The binder covers a largely helical surface of a stage 0 sporulation protein A homolog from unclassified Lachnospiraceae. Two target helices and their adjoining loops present hydrophobic side chains interspersed with charged ones, and the 85-residue minibinder lays its first and third helices against them. All structures and binding outcomes here are computed predictions, and none comes from an assay.

Target sequence: MSRTGKKVMVVDDMPTILEEAKTAIGDRYDFEGAESGGEAIEKARSMRPDIIFIDMHMPDMNGITCMQAIHRIPHMENVPILITMNDVSVITKARAYDHGAIDFLQKPFIMENMFRKIDMHLKLAEVGYLYR

Starting binder sequence: DEKRDILKDLLENVREHIEVYEVMKGKGNNPSLYSNLIFKVRELYKDIEEALDNISSDDEKMEKKIRYLLERFARILQAFFNRTR

The predicted pose of the binder on its target:
């Protein structure tokens, strides 16, 4: 069990990316990995992660489609979702935000950046996310 | 310290939203909405900078200030996400 009791789910079809994220998170948060969009949606129904990182490009569905499906799950409508991507151009960021992402994270993961994003968005959720 | 780190993280996130909103305004769709969002997020940016410059040792006061700034950001995010509904 993590020190915070908060669950972070990372969705990426590459197992090495999931292992890197698990290592980065350590024991600070509870880690759950998903190797596909379909797996992520199923796990979100049962596990109710507190924050989700979703890779933009996966074989079964793109990250935006996955995000929209998760937001349709009861009690997950307002879960903070960040899109992870290699290309962080402002145009690409605007597209992710336009479809409901709260933020983004550039790959490859830099541990400090991931922690800052998790901490910030969990705090925003705590202060009563106004769009619910 | 922890409060400084929170404010620095908030400042960076707010700055990123300014950049995105400017791009979206430049696309020409609903420019008055994005002008309003840009105004609000730039005011928030200035207030976060001021808080960073004036960090107080009074923990209770700083926690209230940080919470207020976070709530303002949450309201901007709500307006942004509701633009398509």
């Amino acid at each position: 069990m993590s020190r915070t009791g908060k669950k972070v789910m990372v969705v990426d079809d590459m197992p090495t990316i999931l292992e890197e994220a698990k290592t980065a998170i350590g024991d600070r948060y509870d880690f759950e990995g998903a190797e596909s969009g379909g797996e992520a949606i199923e796990k979100a129904r049962s596990m109710r992660p507190d924050i989700i990182f979703i890779d933009m490009h996966m074989p079964d569905m793109n990250g935006i489609t996955c995000m929209q499906a998760i937001h349709r799950i009861p009690h997950m409508e307002n879960v903070p979702i960040l899109i992870t991507m290699n290309d962080v151009s402002v145009i690409t960021k605007a597209r992710a935000y336009d479809h409901g992402a709260i933020d983004f994270l550039q790959k490859p993961f830099i541990m400090e950046n991931m922690f800052r994003k998790i901490d910030m968005h969990l705090k925003l959720a705590e202060v009563g996310y106004l769009y619910r | 310290d922890e409060k400084r780190d929170i404010l620095k993280d908030l400042l960076e996130n707010v700055r990123e939203h300014i950049e995105v909103y400017e791009v979206m305004k430049g696309k020409g769709n609903n420019p008055s909405l994005y002008s309003n969002l840009i105004f609000k997020v730039r005011e928030l940016y200035k207030d976060i900078e001021e808080a960073l410059d004036n960090i107080s040792s009074d923990d209770e006061k700083m926690e209230k200030k940080i919470r207020y700034l976070l709530e303002r950001f949450a309201r901007i995010l709500q307006a942004f996400f509701n633009r398509t509904r």

Each step mutates the binder and is compared with the working design, the best one up to that point.

The first step puts tyrosine in place of Val23, in the first helix, and predicted affinity is essentially unchanged. Valine touches target Val90, while the ring also reaches Ile91 and Ala94. The site appears to have room for bulk without rewarding it, and valine stays.

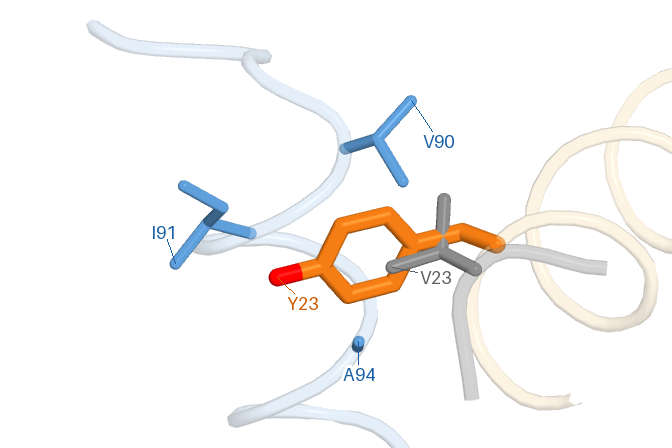
Tyrosine in place of Val23 near target Val90, Ile91 and Ala94, with the old side chain gray, the new one orange and target residues blue. Throughout, dashed lines are the polar contacts of just the one model drawn; the discussion ignores those that don't recur across predictions.

With threonine in place of Arg67 and serine in place of Ala74, both in the third helix, and isoleucine in place of loop residue Arg83, computed binding goes down. Position 67 loses most of its contact with target Val127, position 74 remains marginal, and the salt bridge from position 83 to target Asp98 disappears. Either lost interaction could contribute, and the set is dropped.

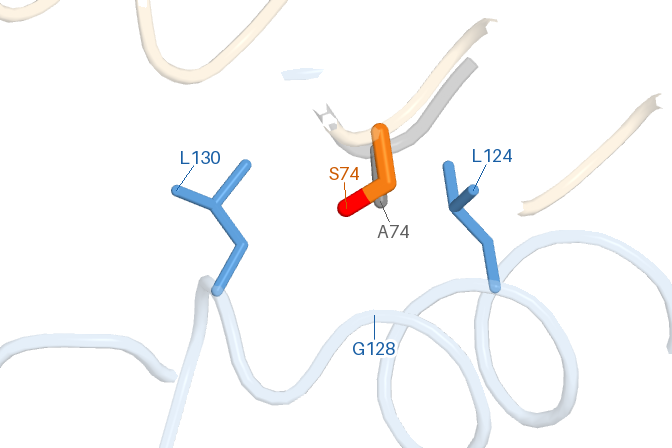
Serine in place of Ala74, with target Leu124, Gly128 and Leu130.

Methionine in place of Asn13, together with isoleucine in place of Val20, is predicted to boost binding. Asparagine hydrogen-bonds to target Lys117, whereas methionine lies against His121 and Leu124, a plausible fit for a flexible nonpolar chain. Isoleucine keeps valine's target partners, Lys93, Ala94 and Tyr97. Between these two first-helix sites, binder Glu16 moves its salt bridge from target Lys117 to Lys93 and gains a hydrogen bond to Tyr97. Both mutations enter the working design.

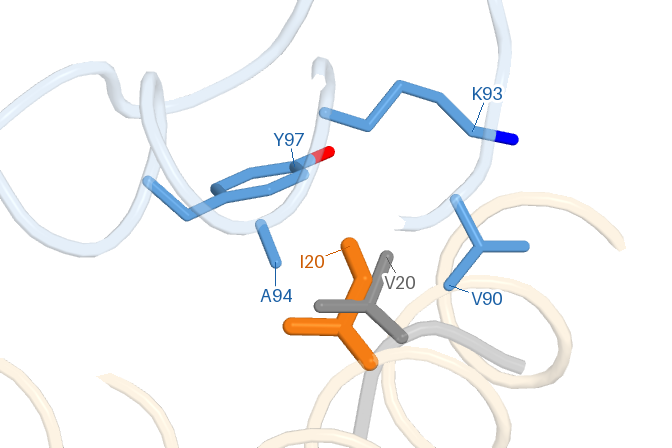
Isoleucine in place of Val20, with target Val90, Lys93, Ala94 and Tyr97.

A variant with tryptophan in place of Leu10, isoleucine in place of Glu16 and leucine in place of Arg85 underperforms by a wide margin in silico. Tryptophan meets the same target Met120 as leucine, Ile16 cannot form glutamate's polar bonds, and the terminal Leu85 has no lasting partner. Binder Met13 and Phe73 also leave target Leu124, perhaps because the larger ring disturbs nearby packing. None of the three is kept.

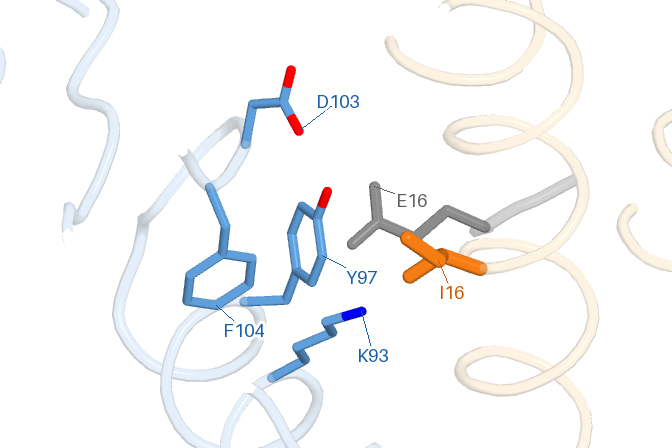
Isoleucine in place of Glu16, with target Lys93, Tyr97, Asp103 and Phe104.

Leucine in place of Glu19 and glutamate in place of Leu70 give a much lower predicted affinity. Position 19 loses touch with target Val90. Position 70, in the third helix, gives up target Leu124 for a salt bridge with Lys123, while binder Leu10 and Met13 lose hydrophobic contacts. A new ion pair seems a poor exchange for this packing, and the pair is discarded.

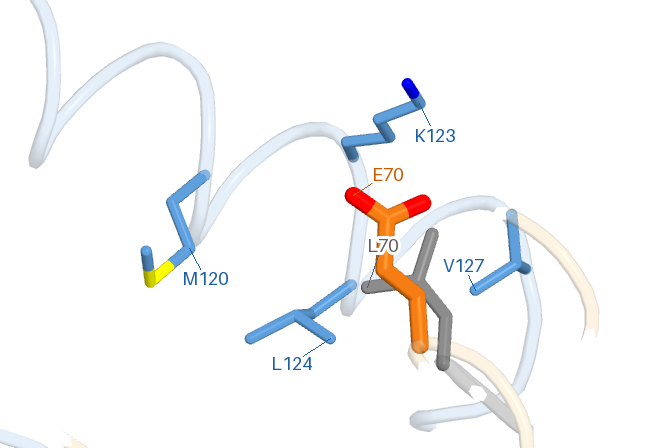
Glutamate in place of Leu70, with target Met120, Lys123, Leu124 and Val127.

The next step places arginine in place of Glu16, tryptophan in place of Phe81 and lysine in place of Arg83, and computed binding falls sharply. Arg16 loses the salt bridge to target Lys93 and brings positive charge close to Lys117. Lys83 fails to retain the bridge to target Asp98. These changes may outweigh tryptophan's added contacts with target His71 and Asn78. The working design stands.

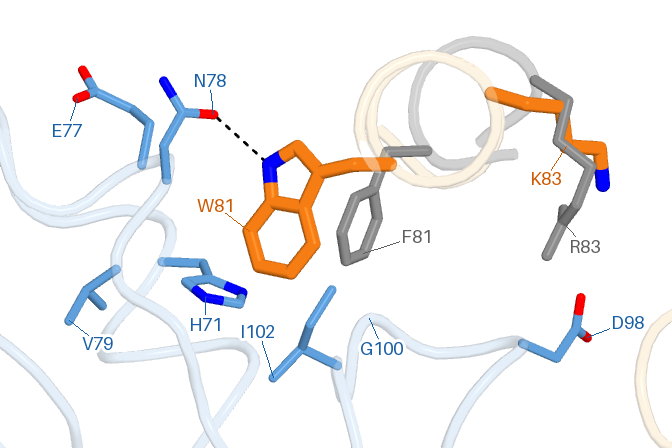
Tryptophan in place of Phe81 and lysine in place of Arg83, with target residues including His71, Asn78, Asp98 and Ile102.

Phenylalanine in place of Leu10, on its own, is predicted to diminish binding. Both side chains rest on target Met120, but binder Glu16 shifts from target Lys93 and Tyr97 back to Lys117. Together with the tryptophan variant, this suggests that an aromatic ring fits poorly here, and leucine is retained.

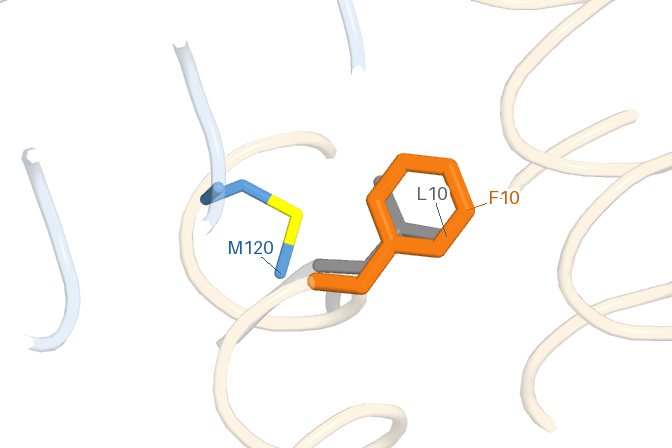
Phenylalanine in place of Leu10, beside target Met120.

With threonine in place of Ile6, early in the first helix, the design outperforms its predecessor in silico and becomes the working design. Both residues lie against target Lys123, and binder Glu16 loses its hydrogen bond to target Tyr97, so the contacts do not explain the gain. A smaller, more polar residue may simply suit the lysine.

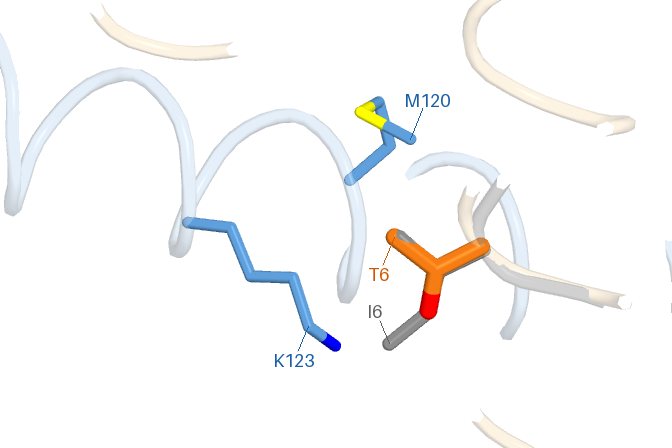
Threonine in place of Ile6, with target Met120 and Lys123.

Asparagine in place of Lys27 and leucine in place of Glu71 leave computed binding about level. Position 27 loses only a faint contact with target Asp98, and leucine merely grazes target Val127, against which glutamate packs. Neither original contact appears essential, and neither mutation is adopted.

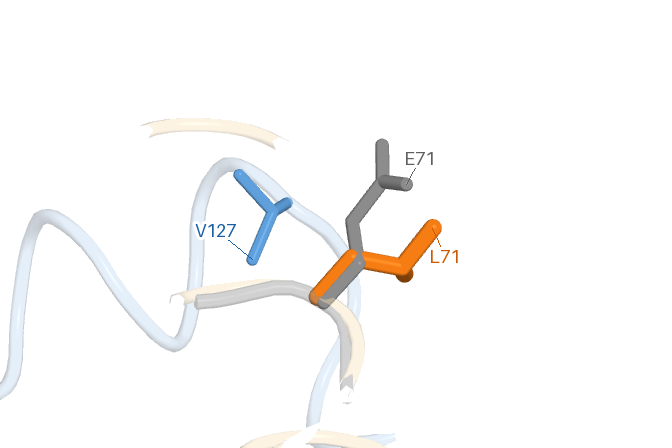
Leucine in place of Glu71, beside target Val127.

The variant with histidine in place of Asp9 and valine in place of Ile20 is expected to be a weaker binder. Histidine makes firmer contact with target Arg116 but lacks a complementary negative charge. Valine has the same target partners as isoleucine, with one carbon fewer to bury. Either could matter, despite new hydrogen bonds from binder His17, and both are set aside.

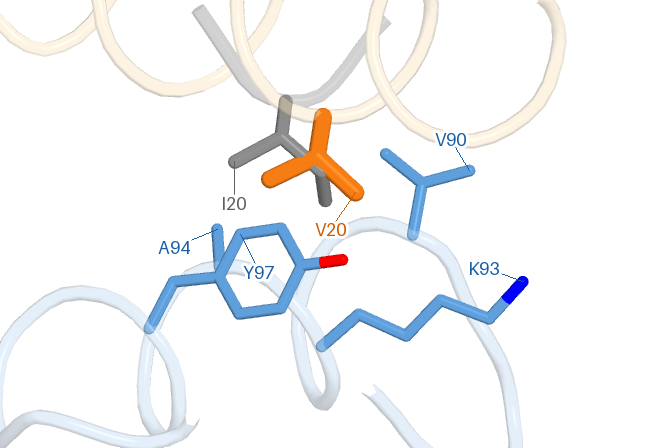
Valine in place of Ile20, with target Val90, Lys93, Ala94 and Tyr97.

Phenylalanine in place of Met24 makes little difference to predicted affinity. Methionine spans target Ala94, Tyr97 and Asp98, and the ring keeps Ala94 and Asp98. Either large nonpolar residue seems acceptable at this end of the first helix, and methionine remains.

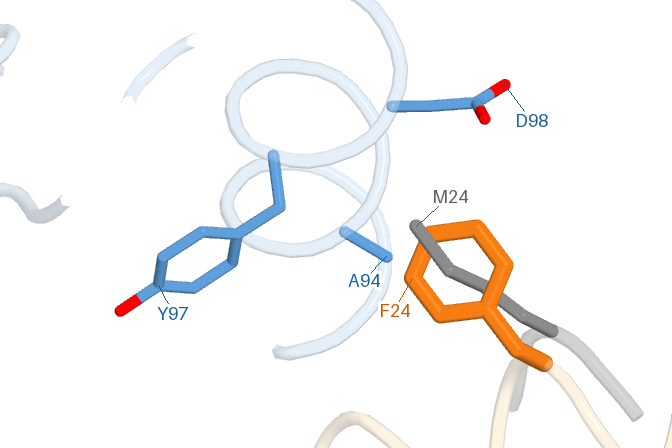
Phenylalanine in place of Met24, with target Ala94, Tyr97 and Asp98.

Alanine in place of Met13 is predicted to diminish binding greatly. The methyl group cannot reach target His121 or Leu124, and binder Leu70 and Leu77 also lose contacts. This single mutation points to Met13 as an anchor for the surrounding interface, and the methionine stays.

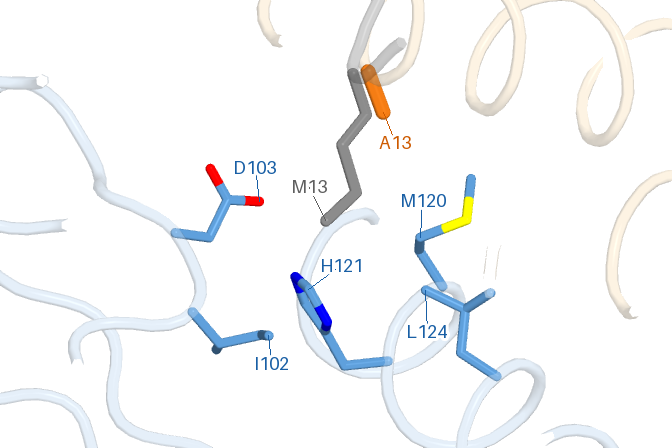
Alanine in place of Met13, with target Ile102, Asp103, Met120, His121 and Leu124.

With aspartate in place of Val23, predicted affinity is lower. The contact with target Val90 vanishes, and binder Glu19 and Ile20 lose neighboring contacts as well. Since tyrosine is tolerated here, the likely problem is charge beside a nonpolar patch. The mutation is not kept.

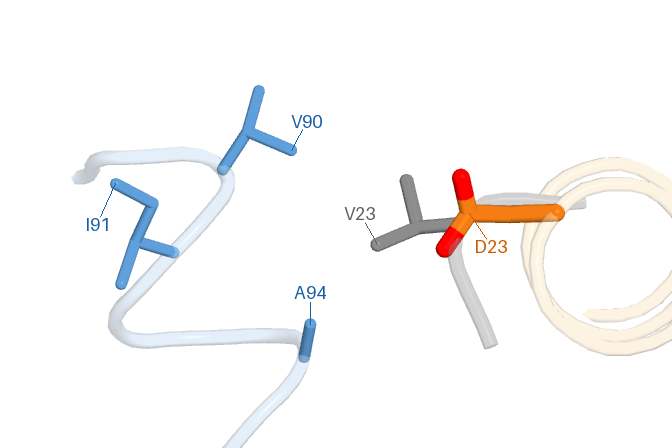
Aspartate in place of Val23, with target Val90, Ile91 and Ala94.

Isoleucine in place of Glu71 performs on a par with the working design in silico and is not adopted. It keeps target Val127 and adds Tyr131. As with leucine at this third-helix position, extra hydrophobicity brings no evident return.

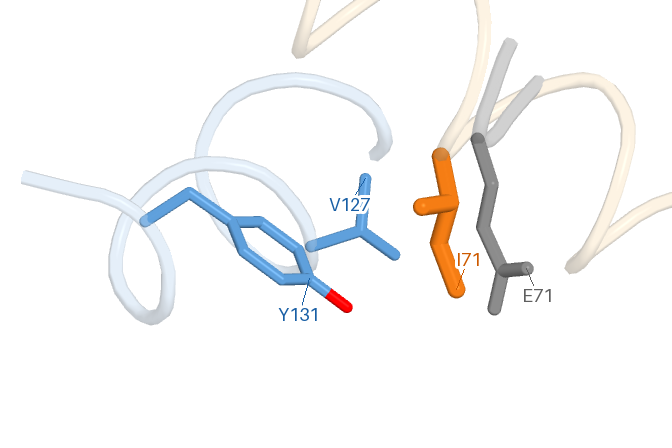
Isoleucine in place of Glu71, with target Val127 and Tyr131.

Computed binding also holds steady with glutamine in place of Glu16. The amide stays against target Phe104 but removes both the attraction to Lys93 and the repulsion from Asp103, effects that may cancel. Glutamate remains, although its charge appears dispensable.

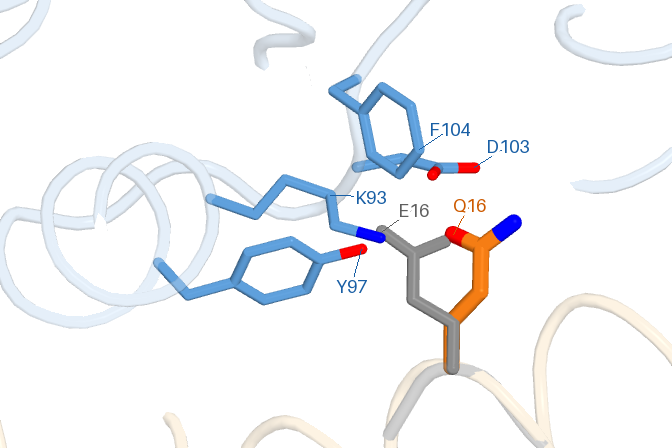
Glutamine in place of Glu16, with target Lys93, Tyr97, Asp103 and Phe104.

For alanine in place of Thr6 combined with methionine in place of Leu70, computed binding goes down. Alanine no longer reaches target Lys123. Methionine keeps target Lys123 and Leu124 but loses Val127, as does binder Glu71. Thinner packing at either site could be responsible, and the pair is dropped.

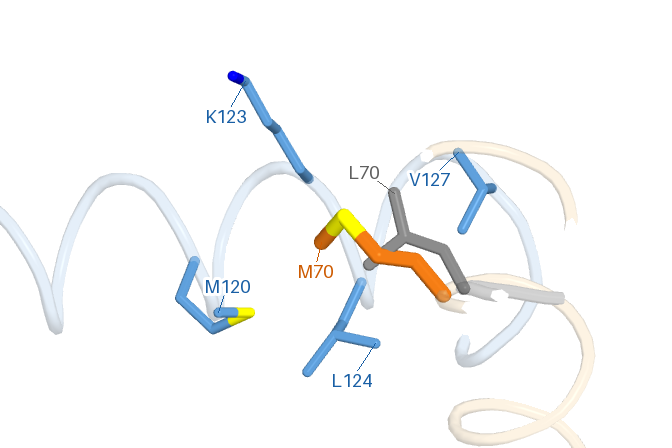
Methionine in place of Leu70, with target Met120, Lys123, Leu124 and Val127.

A variant with histidine in place of Lys3, isoleucine in place of Glu12 and phenylalanine in place of Met24 is expected to be a stronger binder. Position 3 has no persistent target contact either way, and Phe24 keeps methionine's three partners. Ile12 packs against target Arg116, where glutamate has no stable contact, and binder Met13 gains target Met120. Because Phe24 alone is neutral, Ile12 is a plausible contributor, though it is never tested separately. All three are carried forward.

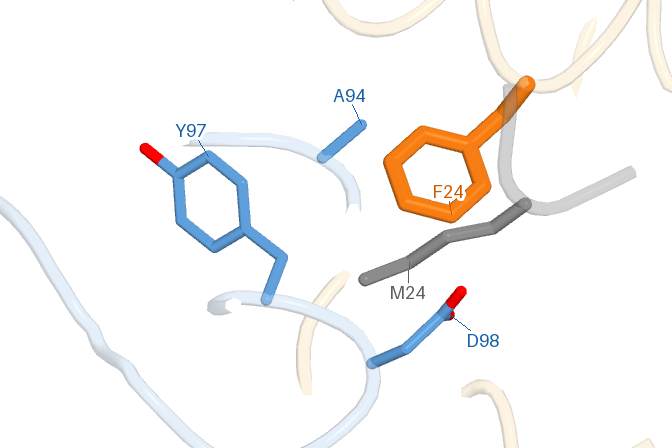
Phenylalanine in place of Met24, with target Ala94, Tyr97 and Asp98.

This design is the best overall, with a confidently modelled interface and a predicted affinity far higher than at the start. It carries His3, Thr6, Ile12, Met13, Ile20 and Phe24, all in the first helix.

Final binder sequence: DEHRDTLKDLLIMVREHIEIYEVFKGKGNNPSLYSNLIFKVRELYKDIEEALDNISSDDEKMEKKIRYLLERFARILQAFFNRTR

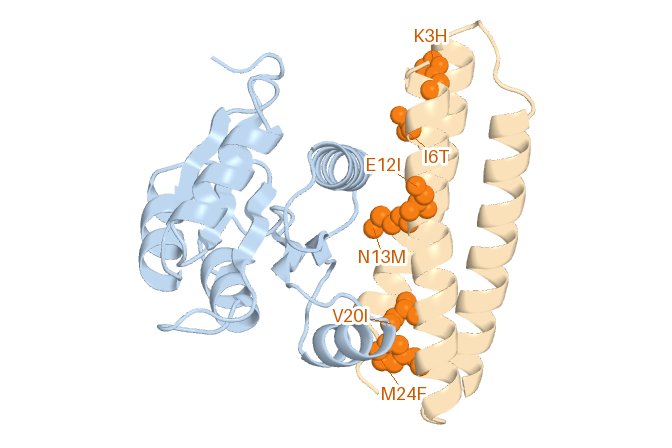
The final complex, with the target pale blue, the binder pale orange and side chains that differ from the start as orange spheres.

The predictions favor a binder that covers two hydrophobic regions of this target. Around target Met120, His121, Leu124 and Val127, they favor a long nonpolar side chain at binder position 13 and leucines at 10 and 70, with threonine at 6 beside target Lys123. Around target Val90, Ala94 and Tyr97, the best design uses isoleucine at 20, an uncharged residue at 23 and a large nonpolar one at 24. Binder Phe73, Leu77, Phe80 and Phe81 add packing, though their individual contributions are untested. At the margins, binder Asp9 and Ile12 meet target Arg116 and Arg83 pairs with target Asp98, while position 16 accepts glutamate or glutamine and position 71 is permissive.

The clearest things to avoid, by prediction, are truncating position 13, an aromatic ring at 10 and aspartate at 23. Evidence from combined mutations also argues, less firmly, against glutamate at 70, arginine or isoleucine at 16, and replacing Arg83.